# Fitting a nanobody to a DM2 domain

How does a binder grip a surface where greasy side chains lie among lysines and arginines? It has to cover the former without stranding the charges of the latter. That is the problem posed by this site on a DM2 domain-containing protein from a candidate division WOR-3 bacterium.

Target: MPRGQALMNRTVKLTEAMQPVFGPGKTIKVRDINKKLWAYIKKHKLMSGEGPLMKRTIKLTPELQALMGKKVSVKVGEMMKLLWKYINANKLF

Starting nanobody: EVQLVESGGGTVQPGGSLRLSCEVSGTNVDYVNVGWDRQAPGKQRELVATILAGGITLYADSVKGRFAISRDKDKNTVYLEMNNLKPEDTAVYYCDVEFLSARTLEFQHSWGQGTQVTVSS

Co-folded model of the target and the binder:
Amino acid sequence: MPRGQALMNRTVKLTEAMQPVFGPGKTIKVRDINKKLWAYIKKHKLMSGEGPLMKRTIKLTPELQALMGKKVSVKVGEMMKLLWKYINANKLF
Amino acid sequence: EVQLVESGGGTVQPGGSLRLSCEVSGTNVDYVNVGWDRQAPGKQRELVATILAGGITLYADSVKGRFAISRDKDKNTVYLEMNNLKPEDTAVYYCDVEFLSARTLEFQHSWGQGTQVTVSS
């Protein structure tokens, strides 16, 4: 069930560094951020590990490193925190 | 599997306050988007507050300044503090979690049975 929905239609500005992951536009709706990020992760087969999702790791491509820091990999939970840290630091919302 | 238990609803007079709780299991509230929807009789369900995985909070204009969403990661619980309640806030309130399924790697929503909030004199 979609949320109700005007609130989640608010937009985040996209930097050029974000476009390889989130698409070529200048903005993205808040509701689409998780969907696009995980589509990228699945397409590039970046998740490894078994068991609870929070214990699994995401390999950082150069494109993700531009957003999340120069690390080989991060835990799934930390990935989301790093993305929003980037968004906030660049005043994209 | 993600499950939610909502609580804290009740009946209050106009101007009163309530605090709703949403205990979440099966995921970590720090890593998902959690929101509160409400639905009054004859009205469409609407999202009134959400806390995003990064800690950013969003509010509908109708509740901004009166409602505050927060989370306690140690208790894996999300709260909605509702202040200066008005009769138009009367509704069933649902906690709504957007989470990633570990099995399918697709985003899903889960919500509970709701908790009634009634504002009447």

All structures and outcomes here are a structural model's predictions, plausible but untested by experiment. Numbering runs sequentially along each chain and follows no antibody scheme. Each trial mutates the current lead, initially the starting nanobody, and is judged against it.

## The loops facing target K81 and W84

What does G54S do to a CDR2 glycine that only grazes target W84? It is predicted to be highly deleterious, and the complex can no longer be modelled reliably. The loop may need a backbone shape that glycine adopts more easily.

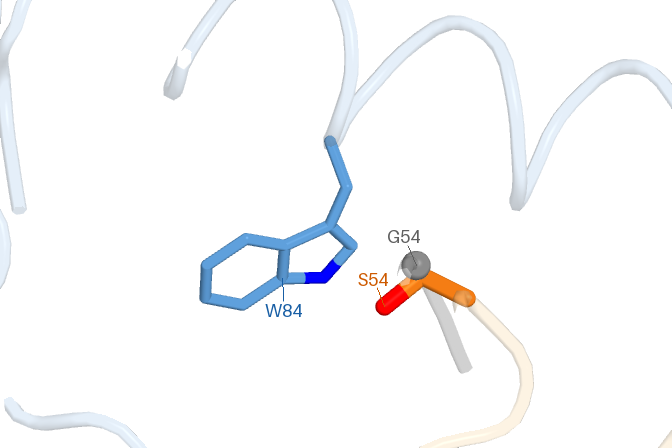
G54S beside target W84, with the old side chain in gray, the new in orange and target residues in blue. In every panel, a dashed line is a polar contact in that particular model; the description keeps to bonds found in a majority of the models.

How does D30H+Y31E fare in CDR1, where D30 forms a salt bridge with target K81 and Y31 rests against target M54, G77 and K81? The variant is predicted to bind more weakly. Its placement is uncertain, but losing either the charge pair or the aromatic cover could be responsible.

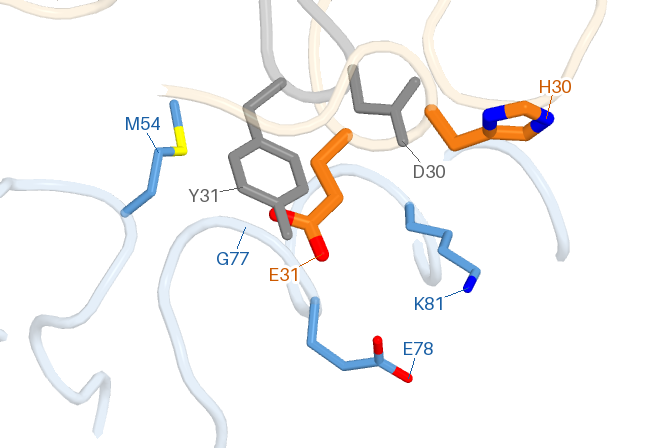
D30H+Y31E with target M54, G77, E78 and K81.

What about I56Y+L100Y, when I56 meets target W84 and F93, and L100 meets target W38 and L53? This pair is predicted to be very damaging. No dependable arrangement emerges; tyrosine may be too bulky for one or both hydrophobic sites.

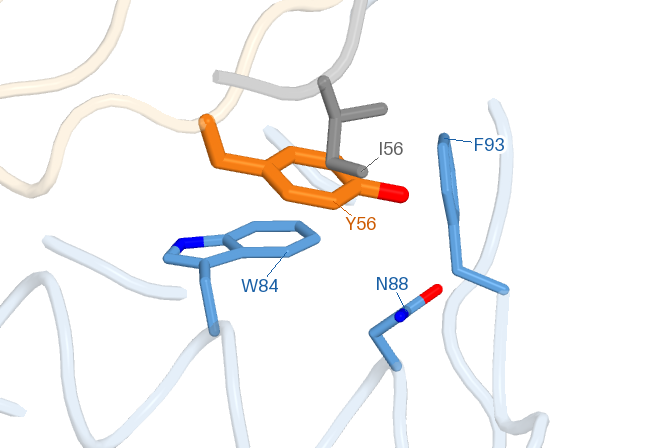
I56Y with target W84, N88 and F93.

## The target's N-terminal loop

What follows from A53W+L58F+D96Y? Beforehand, A53 touches target M80, L58 touches target L7 and F93, and D96 pairs with target R3. The combination is predicted to be deleterious. Binder W53 adds target M54, but F58 gives up target F93 and Y96 has no lasting partner. The lost salt bridge is one plausible cause.

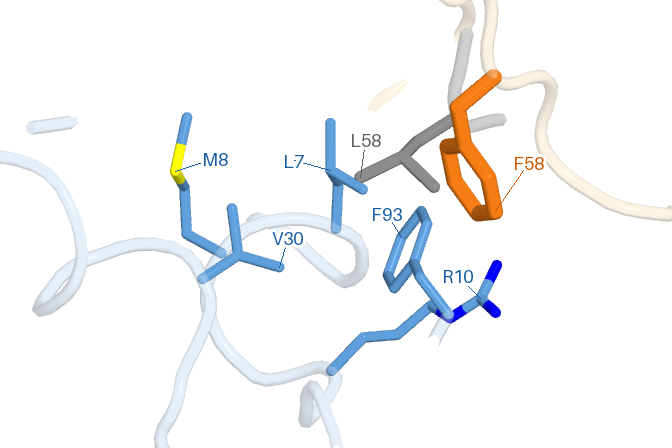
L58F with target L7, M8, R10, V30 and F93.

How does L58Y alone affect the position that contacts target L7 and F93? Binding is predicted to be weaker, with no trustworthy model of the complex. Taken with the phenylalanine variant, this suggests that a rigid ring fits poorly here.

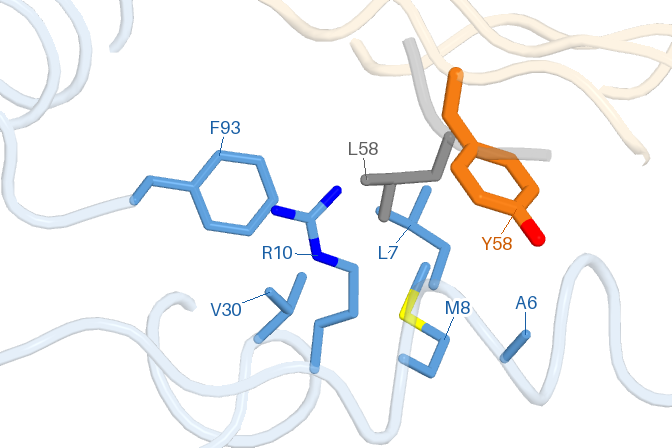
L58Y with target L7, R10, V30 and F93.

What happens with T50V+D96W, where T50 skims target R3, L7 and M8, and D96 is salt-bridged to target R3? The mutations are together predicted to be damaging. Binder V50 merely brushes target M8, W96 finds no stable contact, and binder L47 and H109 both let go of target R3. The acid may help hold this target loop in place, though neither trial isolates it.

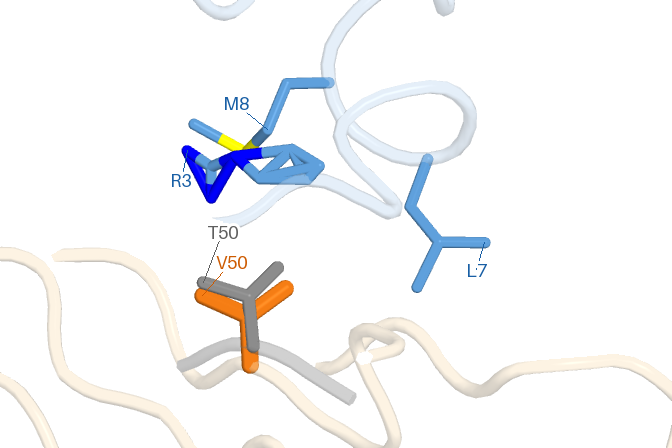
T50V with target R3, L7 and M8.

## CDR3 and the helix bearing target W38

What is the effect of N33E+Y59R+F107R? N33 lightly touches target M8 and N34, Y59 grazes target L7, and F107 lies against target N34, K35 and W38. The variant is predicted to bind more weakly, and its position is unresolved. Arginine in place of the ring could be repelled by target K35, but any of the new charges might contribute.

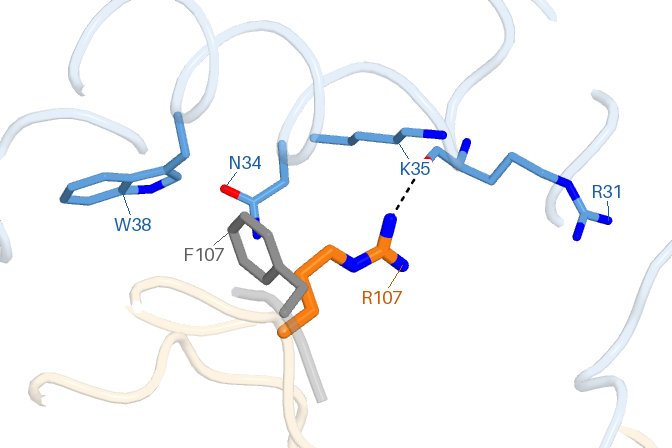
F107R with target R31, N34, K35 and W38.

And A102W, at an alanine just within reach of target L53 and R56? It is predicted to be severely deleterious. Without a reliable structure the reason is a guess, but a light contact need not mean there is room for tryptophan.

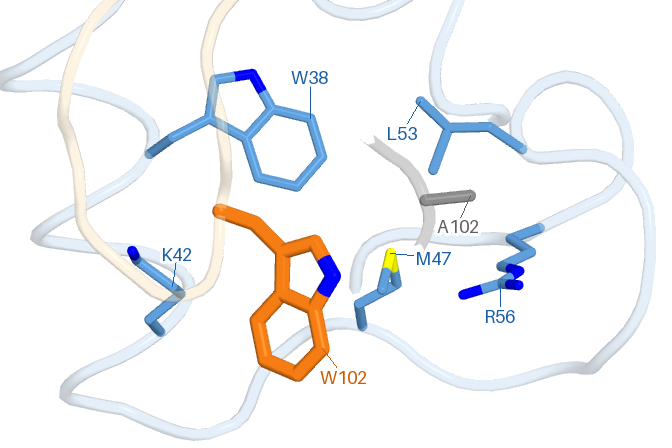
A102W laid onto the earlier design's pose, with target W38, K42, M47, L53 and R56.

What does F107Y change, given the ring's contacts with target N34, K35 and W38? It is predicted to be neutral. Tyrosine stays against target N34 and W38 and hydrogen-bonds to the latter, but leaves target K35, while binder H109 loses target R3. Gains and losses may cancel, and the mutation is not kept.

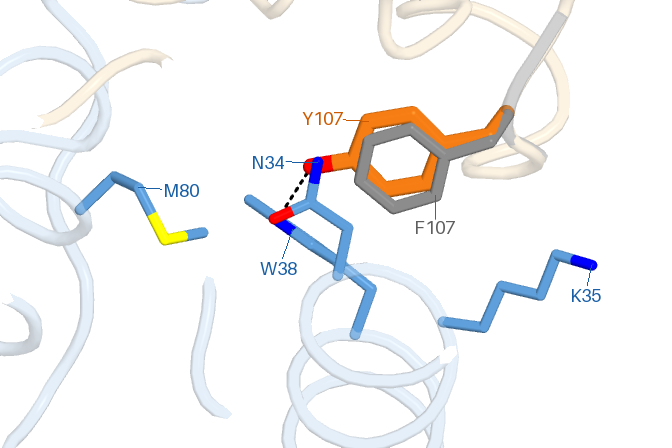
F107Y with target N34, K35, W38 and M80.

## CDR2 and its neighbours around target V30 and F93

How does L58M+S101D turn out, with L58 against target L7 and F93, and S101 lacking a regular partner? It is predicted to be beneficial and becomes the current lead. Binder M58 retains both contacts and also reaches target R10 and V30, whereas D101 holds nothing consistently. The slender, flexible methionine is the likelier contributor, perhaps following a surface that rings cannot.

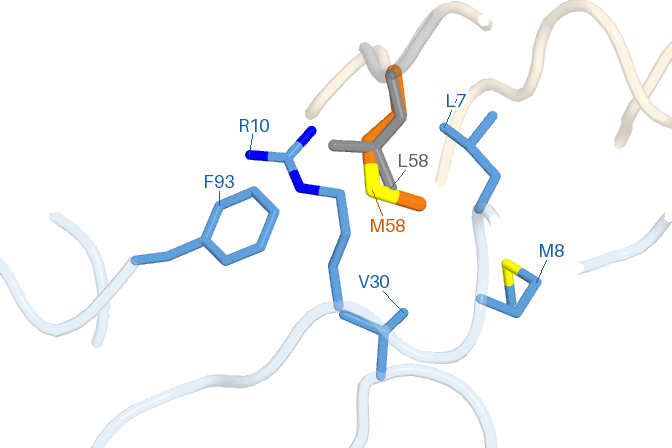
L58M with target L7, M8, R10, V30 and F93.

What comes of L52V+F107Y, now that L52 touches target W84 and F107 touches target N34 and W38? Weaker binding is predicted. Both positions keep those partners and the tyrosine hydrogen bond reappears, but binder M58 slips from target R10. Since F107Y was tolerated earlier, suspicion falls on valine, which may fill too little space.

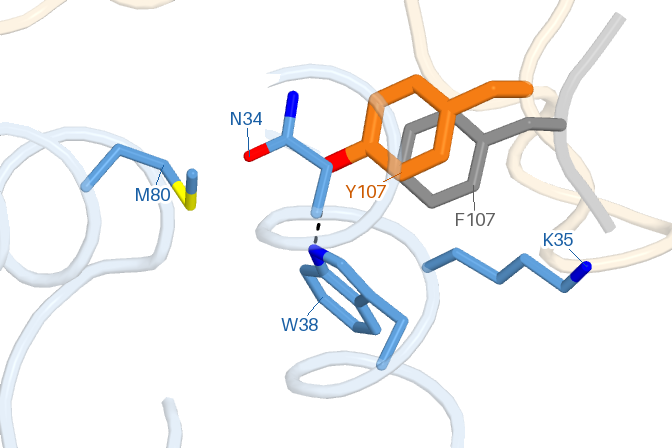
F107Y with target N34, K35, W38 and M80.

What about T50F+Y59W+L100V, where T50 and Y59 both skim target L7, and L100 sits against target W38 and L53? The set is predicted to be strongly deleterious. Yet binder F50 gains target R3 and M8, W59 and V100 keep the old partners, and A102 adds a backbone hydrogen bond to target R56. The contacts do not explain this result.

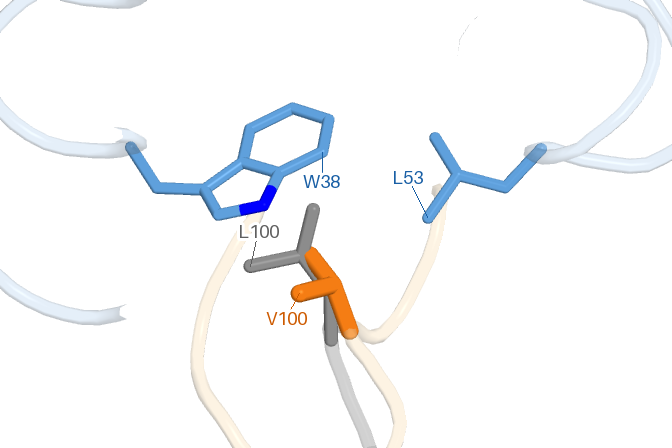
L100V with target W38 and L53.

Where does G35W+L52F+Y59H take the design? G35 has no regular contact, L52 touches target W84, and Y59 grazes target L7. This variant is predicted to bind much more tightly and becomes the current lead. The nanobody shifts: its W35 meets target L7 and V30, F52 spans target V30, W84 and F93, and H59 brushes target R10. Binder N33 also reaches target W84, as I56 leaves it. The new aromatics at 35 and 52 probably bury the hydrophobic patch more fully, though individual credit cannot be assigned.

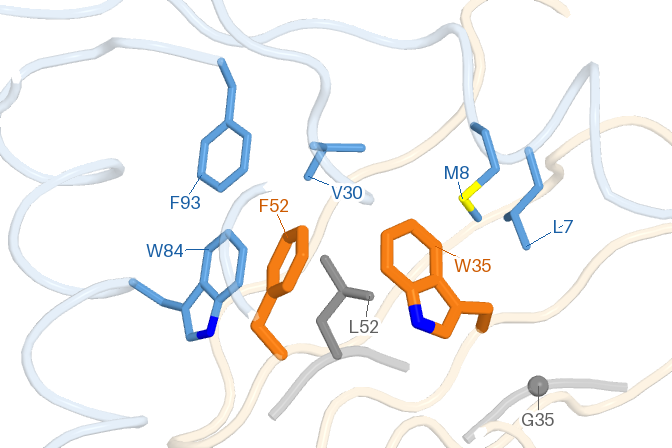
G35W+L52F with target L7, M8, V30, W84 and F93.

How does the lead respond to D30W+M58A, with D30 paired to target K81 and M58 against target R10 and F93? The change is predicted to be very damaging. Binder W30 has no stable partner, A58 keeps only target F93, and W35 comes away from target V30. Both the missing salt bridge and the shorter reach could matter.

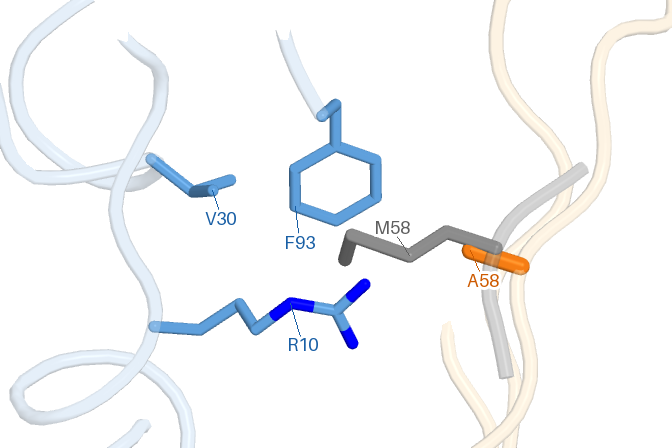
M58A with target R10, V30 and F93.

What does A53Y+L105R do? A53 touches target M80 and K81, while L105 touches target M47 and makes a backbone hydrogen bond to target W38. Much weaker binding is predicted. Binder Y53 adds target W84 as N33 loses it, and R105 adds a backbone hydrogen bond to target K42. The contacts offer little explanation, though crowding at 53 or a positive charge near target K42 might hurt.

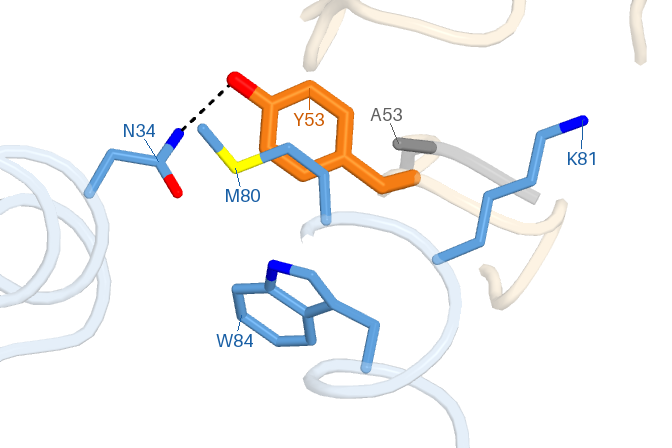
A53Y with target N34, M80, K81 and W84.

What results from F52Y+M58V+L105I? F52 covers target V30, W84 and F93, M58 meets target R10 and F93, and L105 engages target W38 and M47. The combination is predicted to be highly deleterious. Binder Y52 trades target V30 for L7, V58 falls short of target R10, and I105 trades target M47 for K42. Binder W35 also loses target V30, so poorer burial of that valine may be part of the cost.

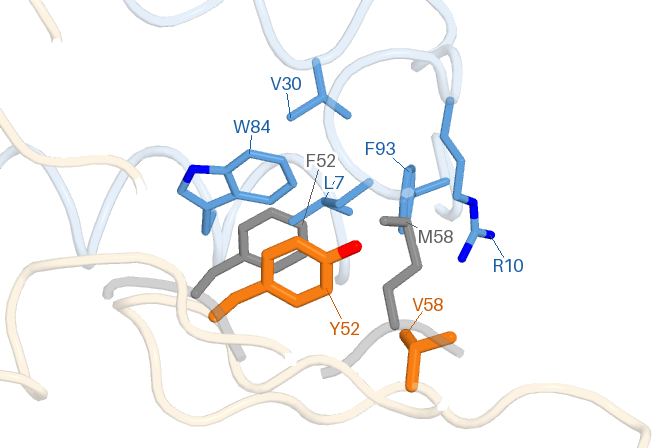
F52Y+M58V with target L7, R10, V30, W84 and F93.

## CDR3 and the other loops along the target's helices

How does D30Y+L100Y+L105Y fare? D30 pairs with target K81, L100 rests on target W38 and L53, and L105 engages target W38 and M47. It is predicted to bind far more weakly, and no convincing complex forms in the model. Removing the salt bridge or overfilling the leucine sites could each explain this.

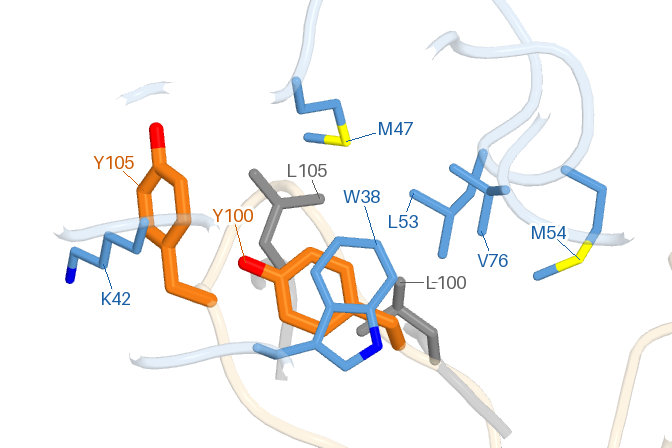
L100Y+L105Y with target W38, K42, M47, L53, M54 and V76.

What about D101S, which restores the original serine where aspartate only brushes target L53? It is predicted to be advantageous and is carried forward as the current lead. Serine touches just as lightly, but binder D37 gains a salt bridge with target R31 while R45 leaves target R3. The effect may be indirect, through loop shape or removal of an unpaired charge. It also supports methionine as the useful half of L58M+S101D.

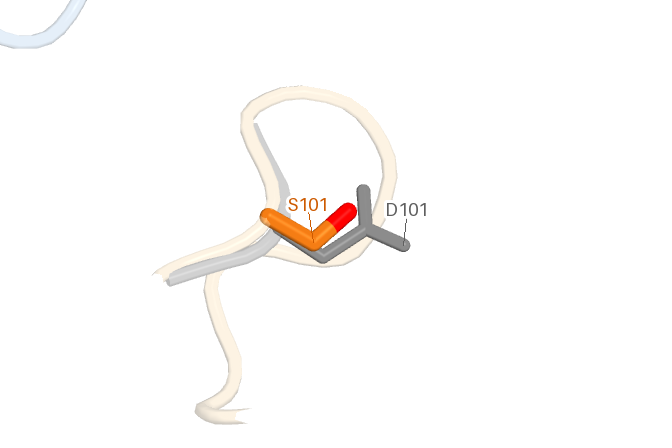
D101S, with no target residue close enough to be drawn.

What follows from F52L+F107W, where F52 covers target V30, W84 and F93, and F107 meets target N34, W38 and M80? The pair is predicted to be strongly damaging. Binder L52 keeps only target W84, and W107 hydrogen-bonds to the backbone of target N34 but abandons target W38. Binder W35 loses target V30 and R31, and the D37 salt bridge breaks. Either mutation could have loosened the fit.

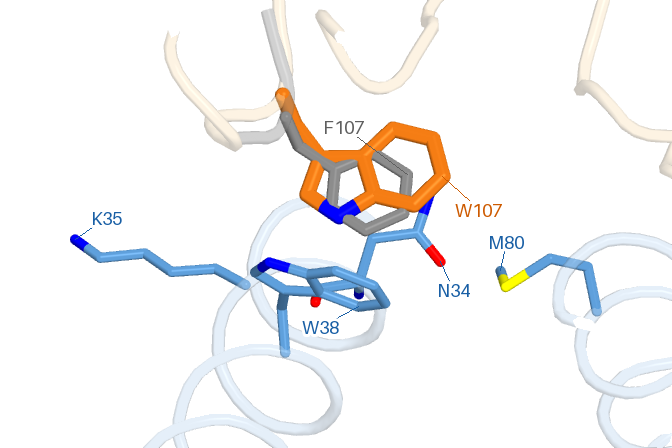
F107W with target N34, K35, W38 and M80.

## What this target wants from a binder

The best design overall carries G35W+L52F+L58M+Y59H. It is predicted to bind much more tightly than the starting nanobody, and its interface is modelled with confidence.

Its sequence: EVQLVESGGGTVQPGGSLRLSCEVSGTNVDYVNVWWDRQAPGKQRELVATIFAGGITMHADSVKGRFAISRDKDKNTVYLEMNNLKPEDTAVYYCDVEFLSARTLEFQHSWGQGTQVTVSS

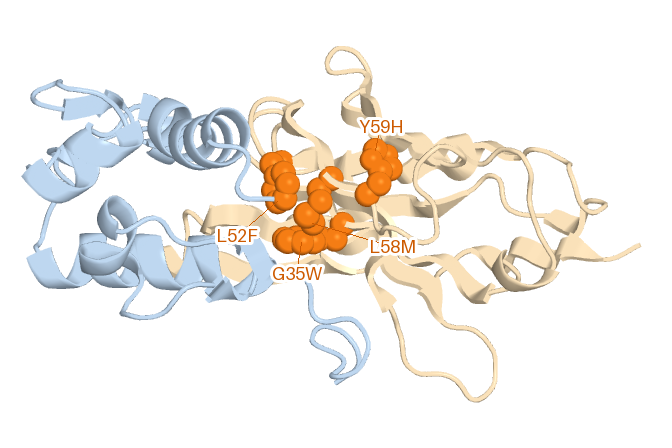
The final complex, with the target in pale blue, the binder in pale orange and side chains that differ from the start as orange spheres.

The predictions favor close hydrophobic cover of target V30, W84 and F93, supplied by the binder's aromatic W35 and F52, aliphatic I56 and long, flexible M58. Around target W38, M47 and L53, they favor keeping binder L100 and L105 alongside F107, where tyrosine was tolerated in the starting design. Binder Y31 covers target M54, G77 and K81.

They also favor acids that have a partner: binder D30 with target K81, D37 and D96 with target R31, and E106 with target K42. Binder E98 hydrogen-bonds to target N34, and H59 makes a backbone hydrogen bond to target R10. At binder position 101, serine is preferred to an unpaired aspartate.

Single mutations argue against serine at binder position 54, tyrosine at 58 and tryptophan at 102. Combined mutations caution, less directly, against enlarging A53, shortening residues 52 or 58, replacing L100 or L105, and exchanging salt-bridging acids for aromatics. In these predictions, extra bulk or extra contacts alone do not make a better design.